The starting design is a 116-residue nanobody set against a bacterial mRNA interferase toxin of the RelE/StbE family (type II toxin-antitoxin system). Its three CDR loops meet a helical face and a neighbouring strand.

Target sequence: MPETWHAIVLRDPEKLLAKLPKDLRQRLGKAIDRLETDPHPPGSERLTGYDLYRLRVGDWRIIYRLEDDRLIVLVVEIGSRGGVYKSLAR

Starting design: QLQLVESGGGLVQAGGSMRLSCAASGSIEFWPMGWHRQAPGKQRELVAAIEGGDTDYDDSVKGRFTISRDNTKNTVYLQMNSLKVEDTAVYYCARLTFSGYSATYWGQGTQVTVSS

Co-folded model of the target and the binder:
Amino acid sequence: MPETWHAIVLRDPEKLLAKLPKDLRQRLGKAIDRLETDPHPPGSERLTGYDLYRLRVGDWRIIYRLEDDRLIVLVVEIGSRGGVYKSLAR
Amino acid sequence: QLQLVESGGGLVQAGGSMRLSCAASGSIEFWPMGWHRQAPGKQRELVAAIEGGDTDYDDSVKGRFTISRDNTKNTVYLQMNSLKVEDTAVYYCARLTFSGYSATYWGQGTQVTVSS
């Protein structure tokens, strides 16, 4: 039986997502739904030097952490290709 | 982790009105949210959903029930008017997937009983 993960989106990325145009919000939402059934989908890569993963969705990136013992997918950042790396650079 | 707690259920006479509330422990603005109900001996069914500014209703409640939410209070509401005995059920608040509106979190439910 496949594991079912539980997606949680932190406050800052959630605010960004909620303000996006409907079609983009739904596209990113469906990508996050997918992480609940497969936290390592095609287009996801672990970020070197971090305990984080990056999922590519068109021009957008979803940055997330996995908490394996609780089956949680924690979305910590969302942004466009250039912008999403700003918080990691700090 | 997200906790959903329903309130507002109880006994009401047919033709009456009732408002259910669902308090969420975290932000729900991004997610589709819904109300399901389960009558005795029946399957749990989605009766109302809200995603952004869009709402959707089961035909059996359309025109009588209104789903809404207050994102500043992380609360979803179900206003039920012109209640019928067949609306008697346990009502559940749920967070829904974007793909197909499947419930991923459930509240514990609140009983609504409509007497004739």

With each chain numbered sequentially, binder F30 in CDR1 lies among target E14, L17, R25, G29 and I32. CDR2 makes polar contacts with target K22 and Q26, while CDR3 gathers around target D33 and E36. All structures and effects on binding described here are computed, not measured.

## Candidate 1: position 27

The predicted status of S to Q at position 27 is greatly diminished affinity relative to the starting design, which remains the incumbent. This CDR1 serine hydrogen bonds to target E14. Glutamine may be too long to do so in this loop, but the candidate has no reliable pose to inspect.

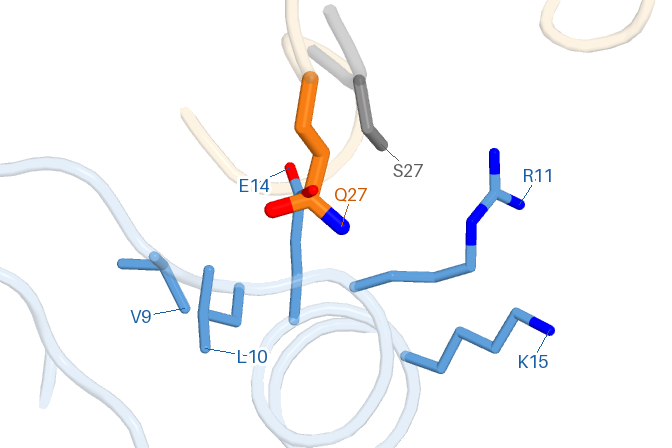
S to Q at position 27, overlaid on the earlier pose, with the old side chain gray, the new orange, and target residues including V9 and E14 blue. Throughout, dashed lines are the polar contacts of just the one model drawn; the text follows the consensus of the predictions, so the two can differ.

## Candidate 2: positions 29 and 30

Binding under E to L at position 29 and F to Y at position 30 is predicted to be severely impaired. In CDR1, E29 rests against target A18, and F30 against target L17 and I32. A hydroxyl may be unwelcome among those nonpolar side chains, though either substitution could be responsible.

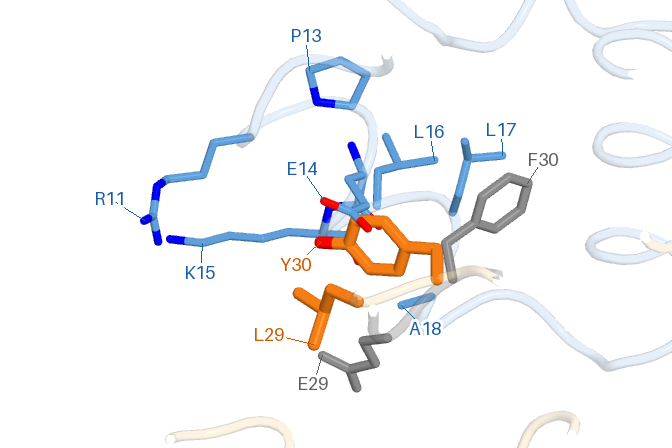
E to L at position 29 and F to Y at position 30, overlaid on the earlier pose near target E14, L17 and A18.

## Candidate 3: position 98

Assessed with F to E at position 98, the binder is expected to fall far short of the incumbent. The CDR3 ring lies across target G29, K30 and D33. Glutamate probably sacrifices that cover while bringing negative charge near D33.

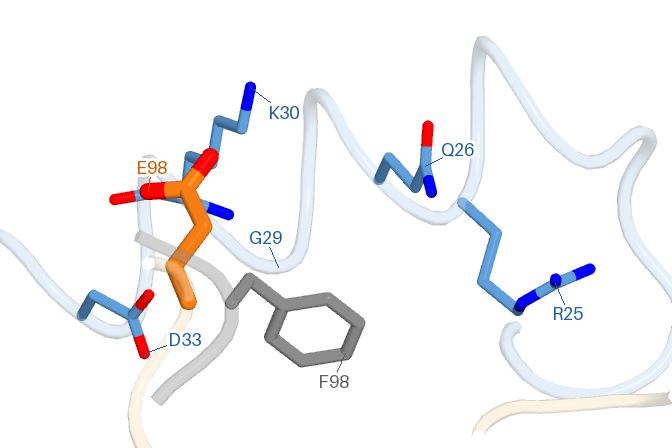
F to E at position 98, overlaid on the earlier pose near target G29, K30 and D33.

## Candidate 4: positions 95 and 105

For R to N at position 95 with Y to Q at position 105, computed affinity is classed as heavily compromised. In CDR3, R95 forms a salt bridge with target E36 and a hydrogen bond to the backbone of target A7, while Y105 leans on target H6. The amides supply neither charge nor ring, and either loss could matter.

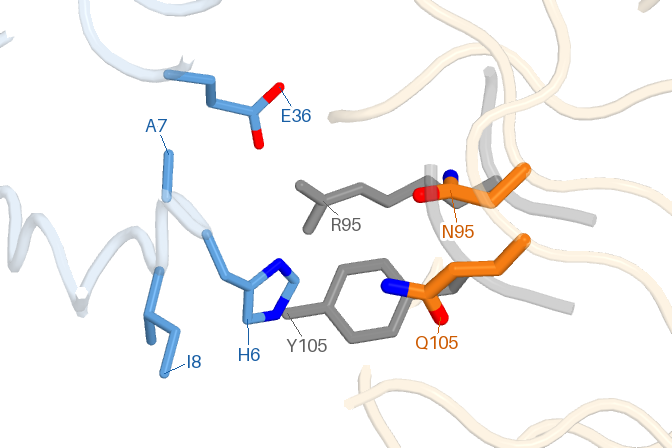
R to N at position 95 and Y to Q at position 105, with target H6, A7 and E36.

## Candidate 5: positions 31 and 97

The candidate with W to Y at position 31 and T to Y at position 97 is predicted to bind much worse. Binder W31 in CDR1 touches target V9, and binder T97 in CDR3 touches target D33. Shrinking one and enlarging the other may spoil the fit, but no dependable pose emerges.

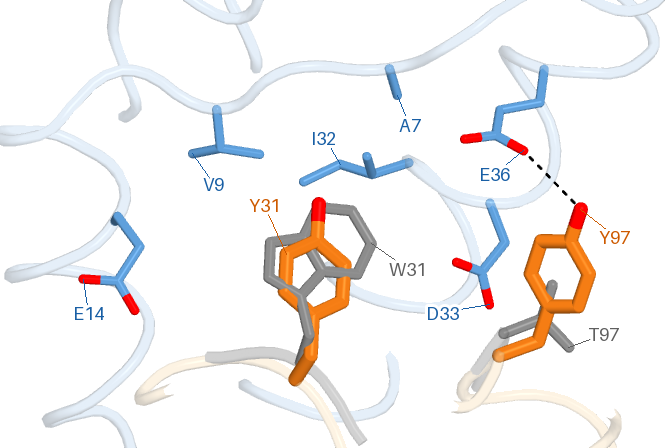
W to Y at position 31 and T to Y at position 97, with target V9, I32 and D33.

## Candidate 6: position 98

Through F to N at position 98, the binder's modelled affinity falls steeply. Asparagine is neutral yet also fares badly, so the loss of ring packing over target G29, K30 and D33 seems a better explanation than charge alone.

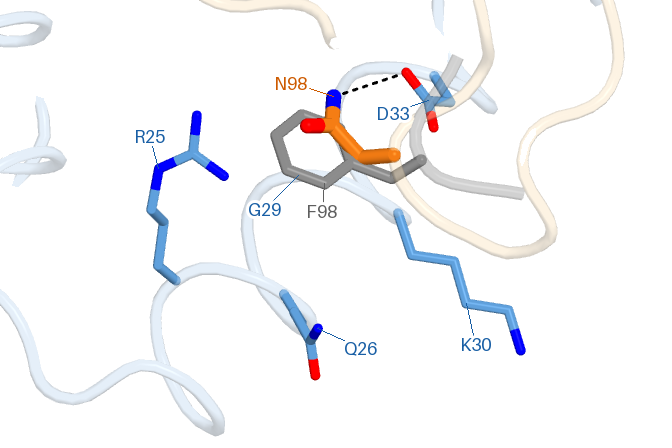
F to N at position 98, with target G29, K30 and D33.

## Candidate 7: position 104

The predicted status of T to K at position 104 is improved affinity, making this the new incumbent. The CDR3 threonine only grazes target H6 and E36. Lysine forms a salt bridge with target E36 and hydrogen bonds to target T4 and the W5 backbone. Its reach and charge apparently outweigh two contacts lost elsewhere, binder F30 with target E14 and binder R95 with target A7.

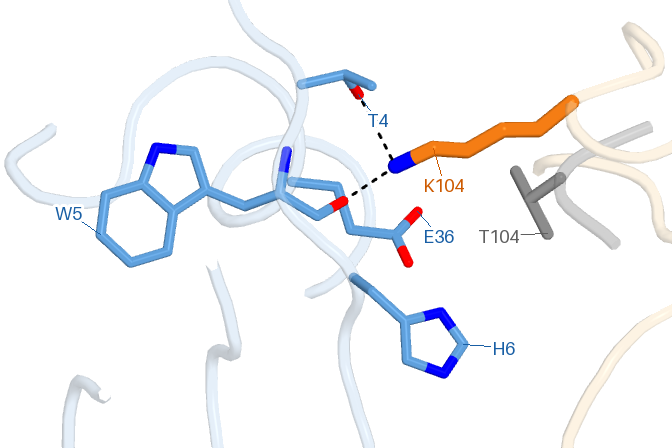
T to K at position 104, with target T4, W5, H6 and E36.

## Candidate 8: positions 30 and 98

Binding under F to Y at both positions 30 and 98 is computed to be badly impaired. Binder F30 sits among target V9, L17, G29 and I32, and binder F98 covers the target helix from Q26 to D33. Only hydroxyls are added, suggesting that at least one site lacks room or a polar partner.

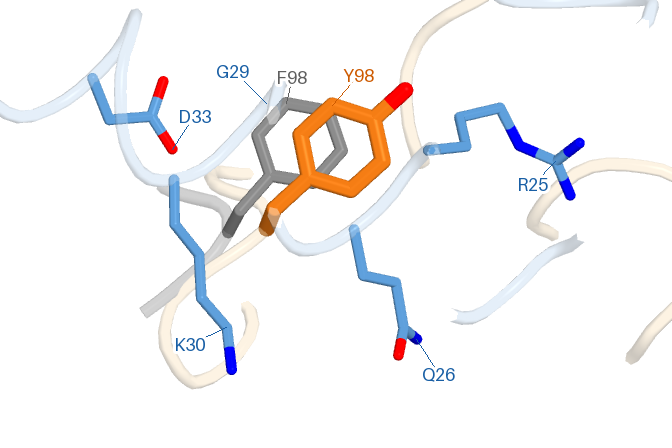
F to Y at position 98, with target Q26, G29, K30 and D33.

## Candidate 9: positions 95 and 104

Assessed with R to L at position 95 and K to R at position 104, the binder is predicted to trail the incumbent by a wide margin. Both original residues form salt bridges with target E36. Leucine cannot, and arginine keeps lysine's charge in a different shape, but their effects cannot be separated.

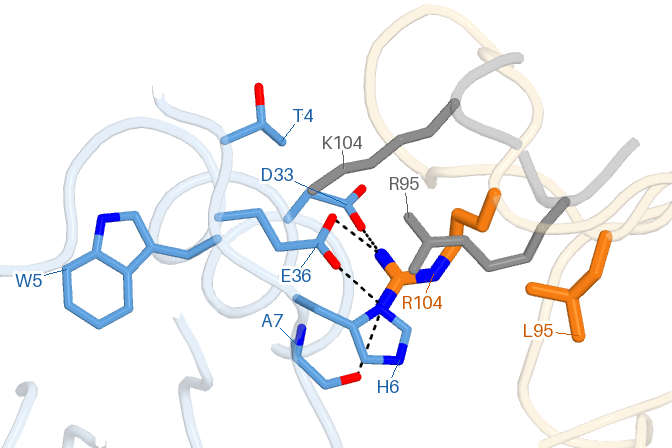
R to L at position 95 and K to R at position 104, with target T4, W5 and E36.

## Candidate 10: positions 27 and 30

For S to Y at position 27 with F to V at position 30, expected affinity is classed as severely compromised. Tyrosine may crowd the spot where serine bonds to target E14, while valine may be too short to reach target L17 and I32. The candidate's placement is too uncertain to tell.

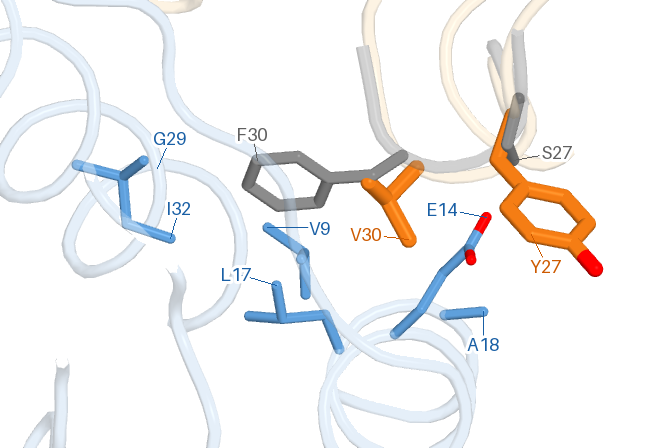
S to Y at position 27 and F to V at position 30, with target E14, L17 and I32.

## Candidate 11: position 51

The candidate with E to K at position 51 is predicted to bind far worse. This CDR2 residue keeps a hydrogen bond to target Q26 but stops packing against it, and binder T97 loses touch with target D33. These modest changes hardly explain the drop, although repulsion from nearby target R25 may contribute.

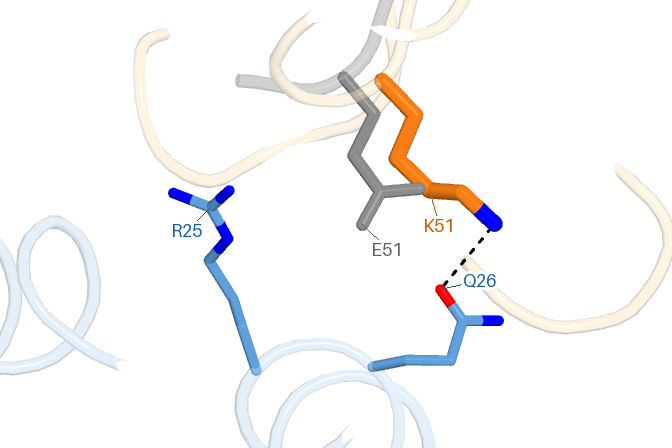
E to K at position 51, with target R25 and Q26.

## Candidate 12: position 99

Through S to Q at position 99, the binder's computed affinity rises, and the substitution joins K104 in the incumbent. The CDR3 backbone still hydrogen bonds to target D33. The longer side chain now also rests against target K30, a plausible source of the gain.

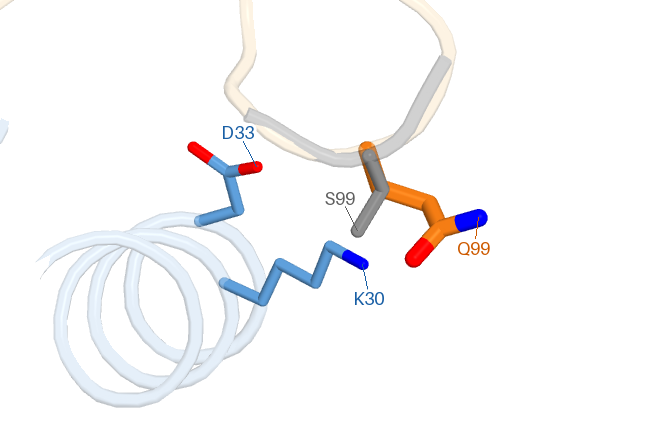
S to Q at position 99, with target K30 and D33.

## Candidate 13: position 104

The predicted status of K to T at position 104 is diminished affinity, so lysine stays. Reversion removes the bonds to target T4, W5 and E36, and binder Q99 parts from target K30. Binder E29 and F30 regain some packing, apparently too little to compensate.

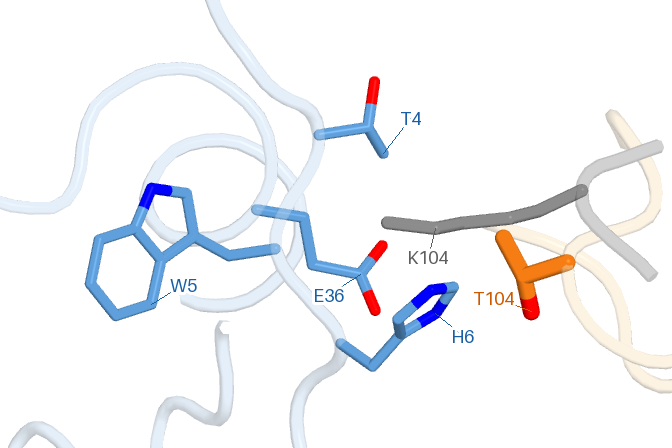
K to T at position 104, with target T4, W5, H6 and E36.

## Candidate 14: position 98

Binding under F to T at position 98 is modelled as greatly impaired. Threonine adds a hydrogen bond to target D33 but leaves target G29 and K30. Binder S27 and E51 also lose their hydrogen bonds, although binder Q1 gains contacts with target R70 and L71. Again, a polar group seems a poor replacement for the ring.

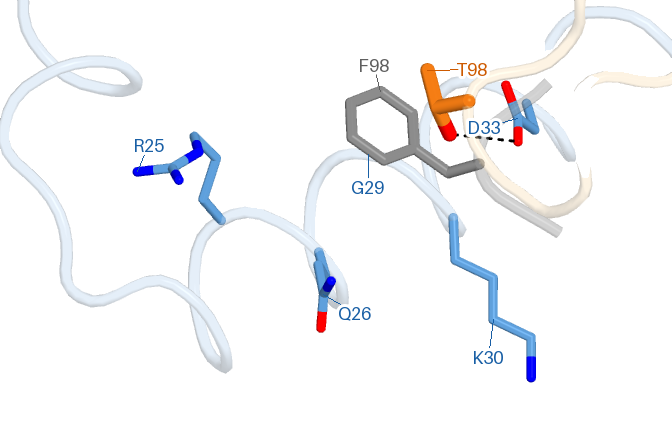
F to T at position 98, with target G29, K30 and D33.

## Candidate 15: positions 27 and 29

Assessed with S to Q at position 27 and E to G at position 29, the binder is predicted to outperform the incumbent, and both substitutions are kept. Glutamine retains the hydrogen bond to target E14, packs against target V9 and bonds to its backbone. Glycine removes a negative charge close to target E14, which gains packing and a backbone hydrogen bond from binder F30.

Glutamine alone fares badly in candidate 1, so glycine may relieve repulsion or let the loop adjust. However, the binder now also carries K104 and Q99, and no single substitution can take the credit.

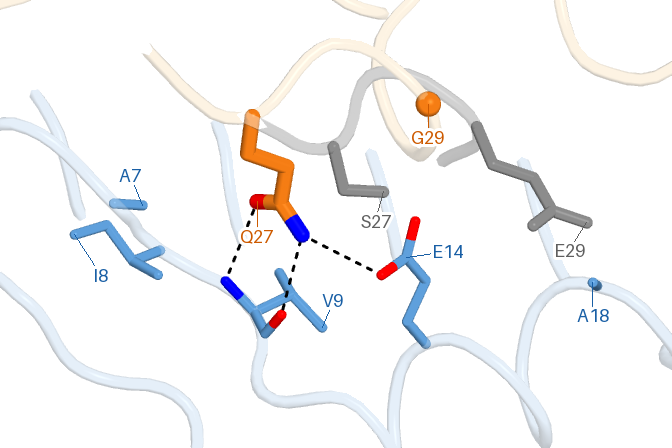
S to Q at position 27 and E to G at position 29, with target V9, E14 and A18.

## Candidate 16: position 52

For G to V at position 52, predicted affinity is classed as essentially unaltered, and the incumbent stands. In CDR2, valine contacts target A18 and R25, and its backbone hydrogen bonds to R25. Binder E51 and D54 lose their salt bridges to that arginine, so gains and losses plausibly cancel.

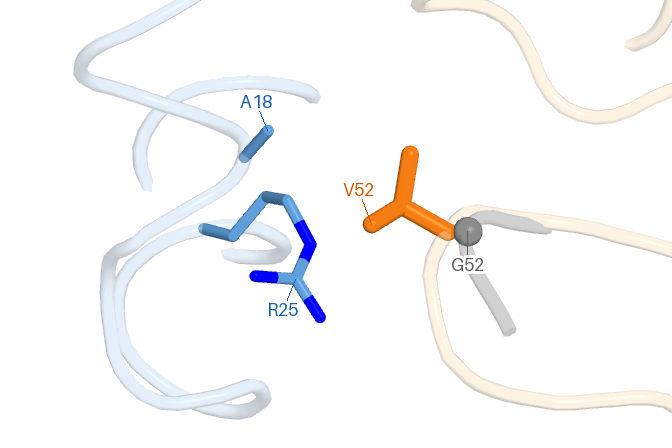
G to V at position 52, with target A18 and R25.

## What the target favors

Candidate 15 is the best overall, carrying Q27, G29, Q99 and K104. It is predicted to bind far better than the starting design, with a confidently modelled interface.

Final design: QLQLVESGGGLVQAGGSMRLSCAASGQIGFWPMGWHRQAPGKQRELVAAIEGGDTDYDDSVKGRFTISRDNTKNTVYLQMNSLKVEDTAVYYCARLTFQGYSAKYWGQGTQVTVSS

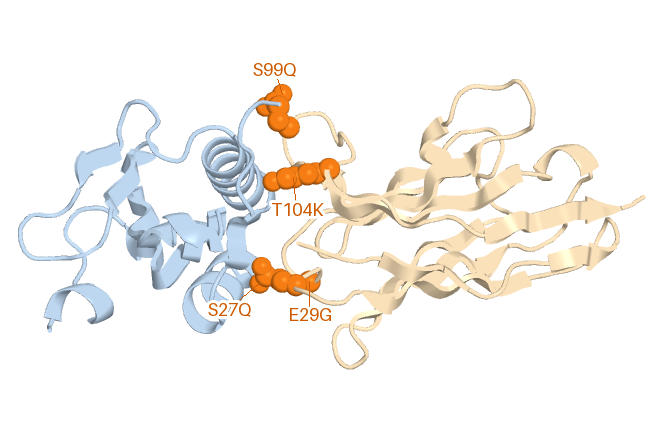
The final complex, with the target pale blue, the binder pale orange, and side chains that differ from the start as orange spheres.

The predictions favor a binder with an aromatic core: F30 against target V9, L17 and I32, W31 beside it, and F98 over target G29, K30 and D33. Around this core they favor complementary charges, with binder R95 and K104 facing target E36, and binder E51 and D54 facing the basic patch of target K22 and R25. Glutamine extends the contacts at binder position 99, and at position 27 when accompanied by G29.

They disfavor acidic or small polar residues at position 98, lysine at 51, and a return to threonine at 104. Replacing binder F30, W31, R95, T97 or Y105 also looks risky, although that evidence comes only from paired substitutions.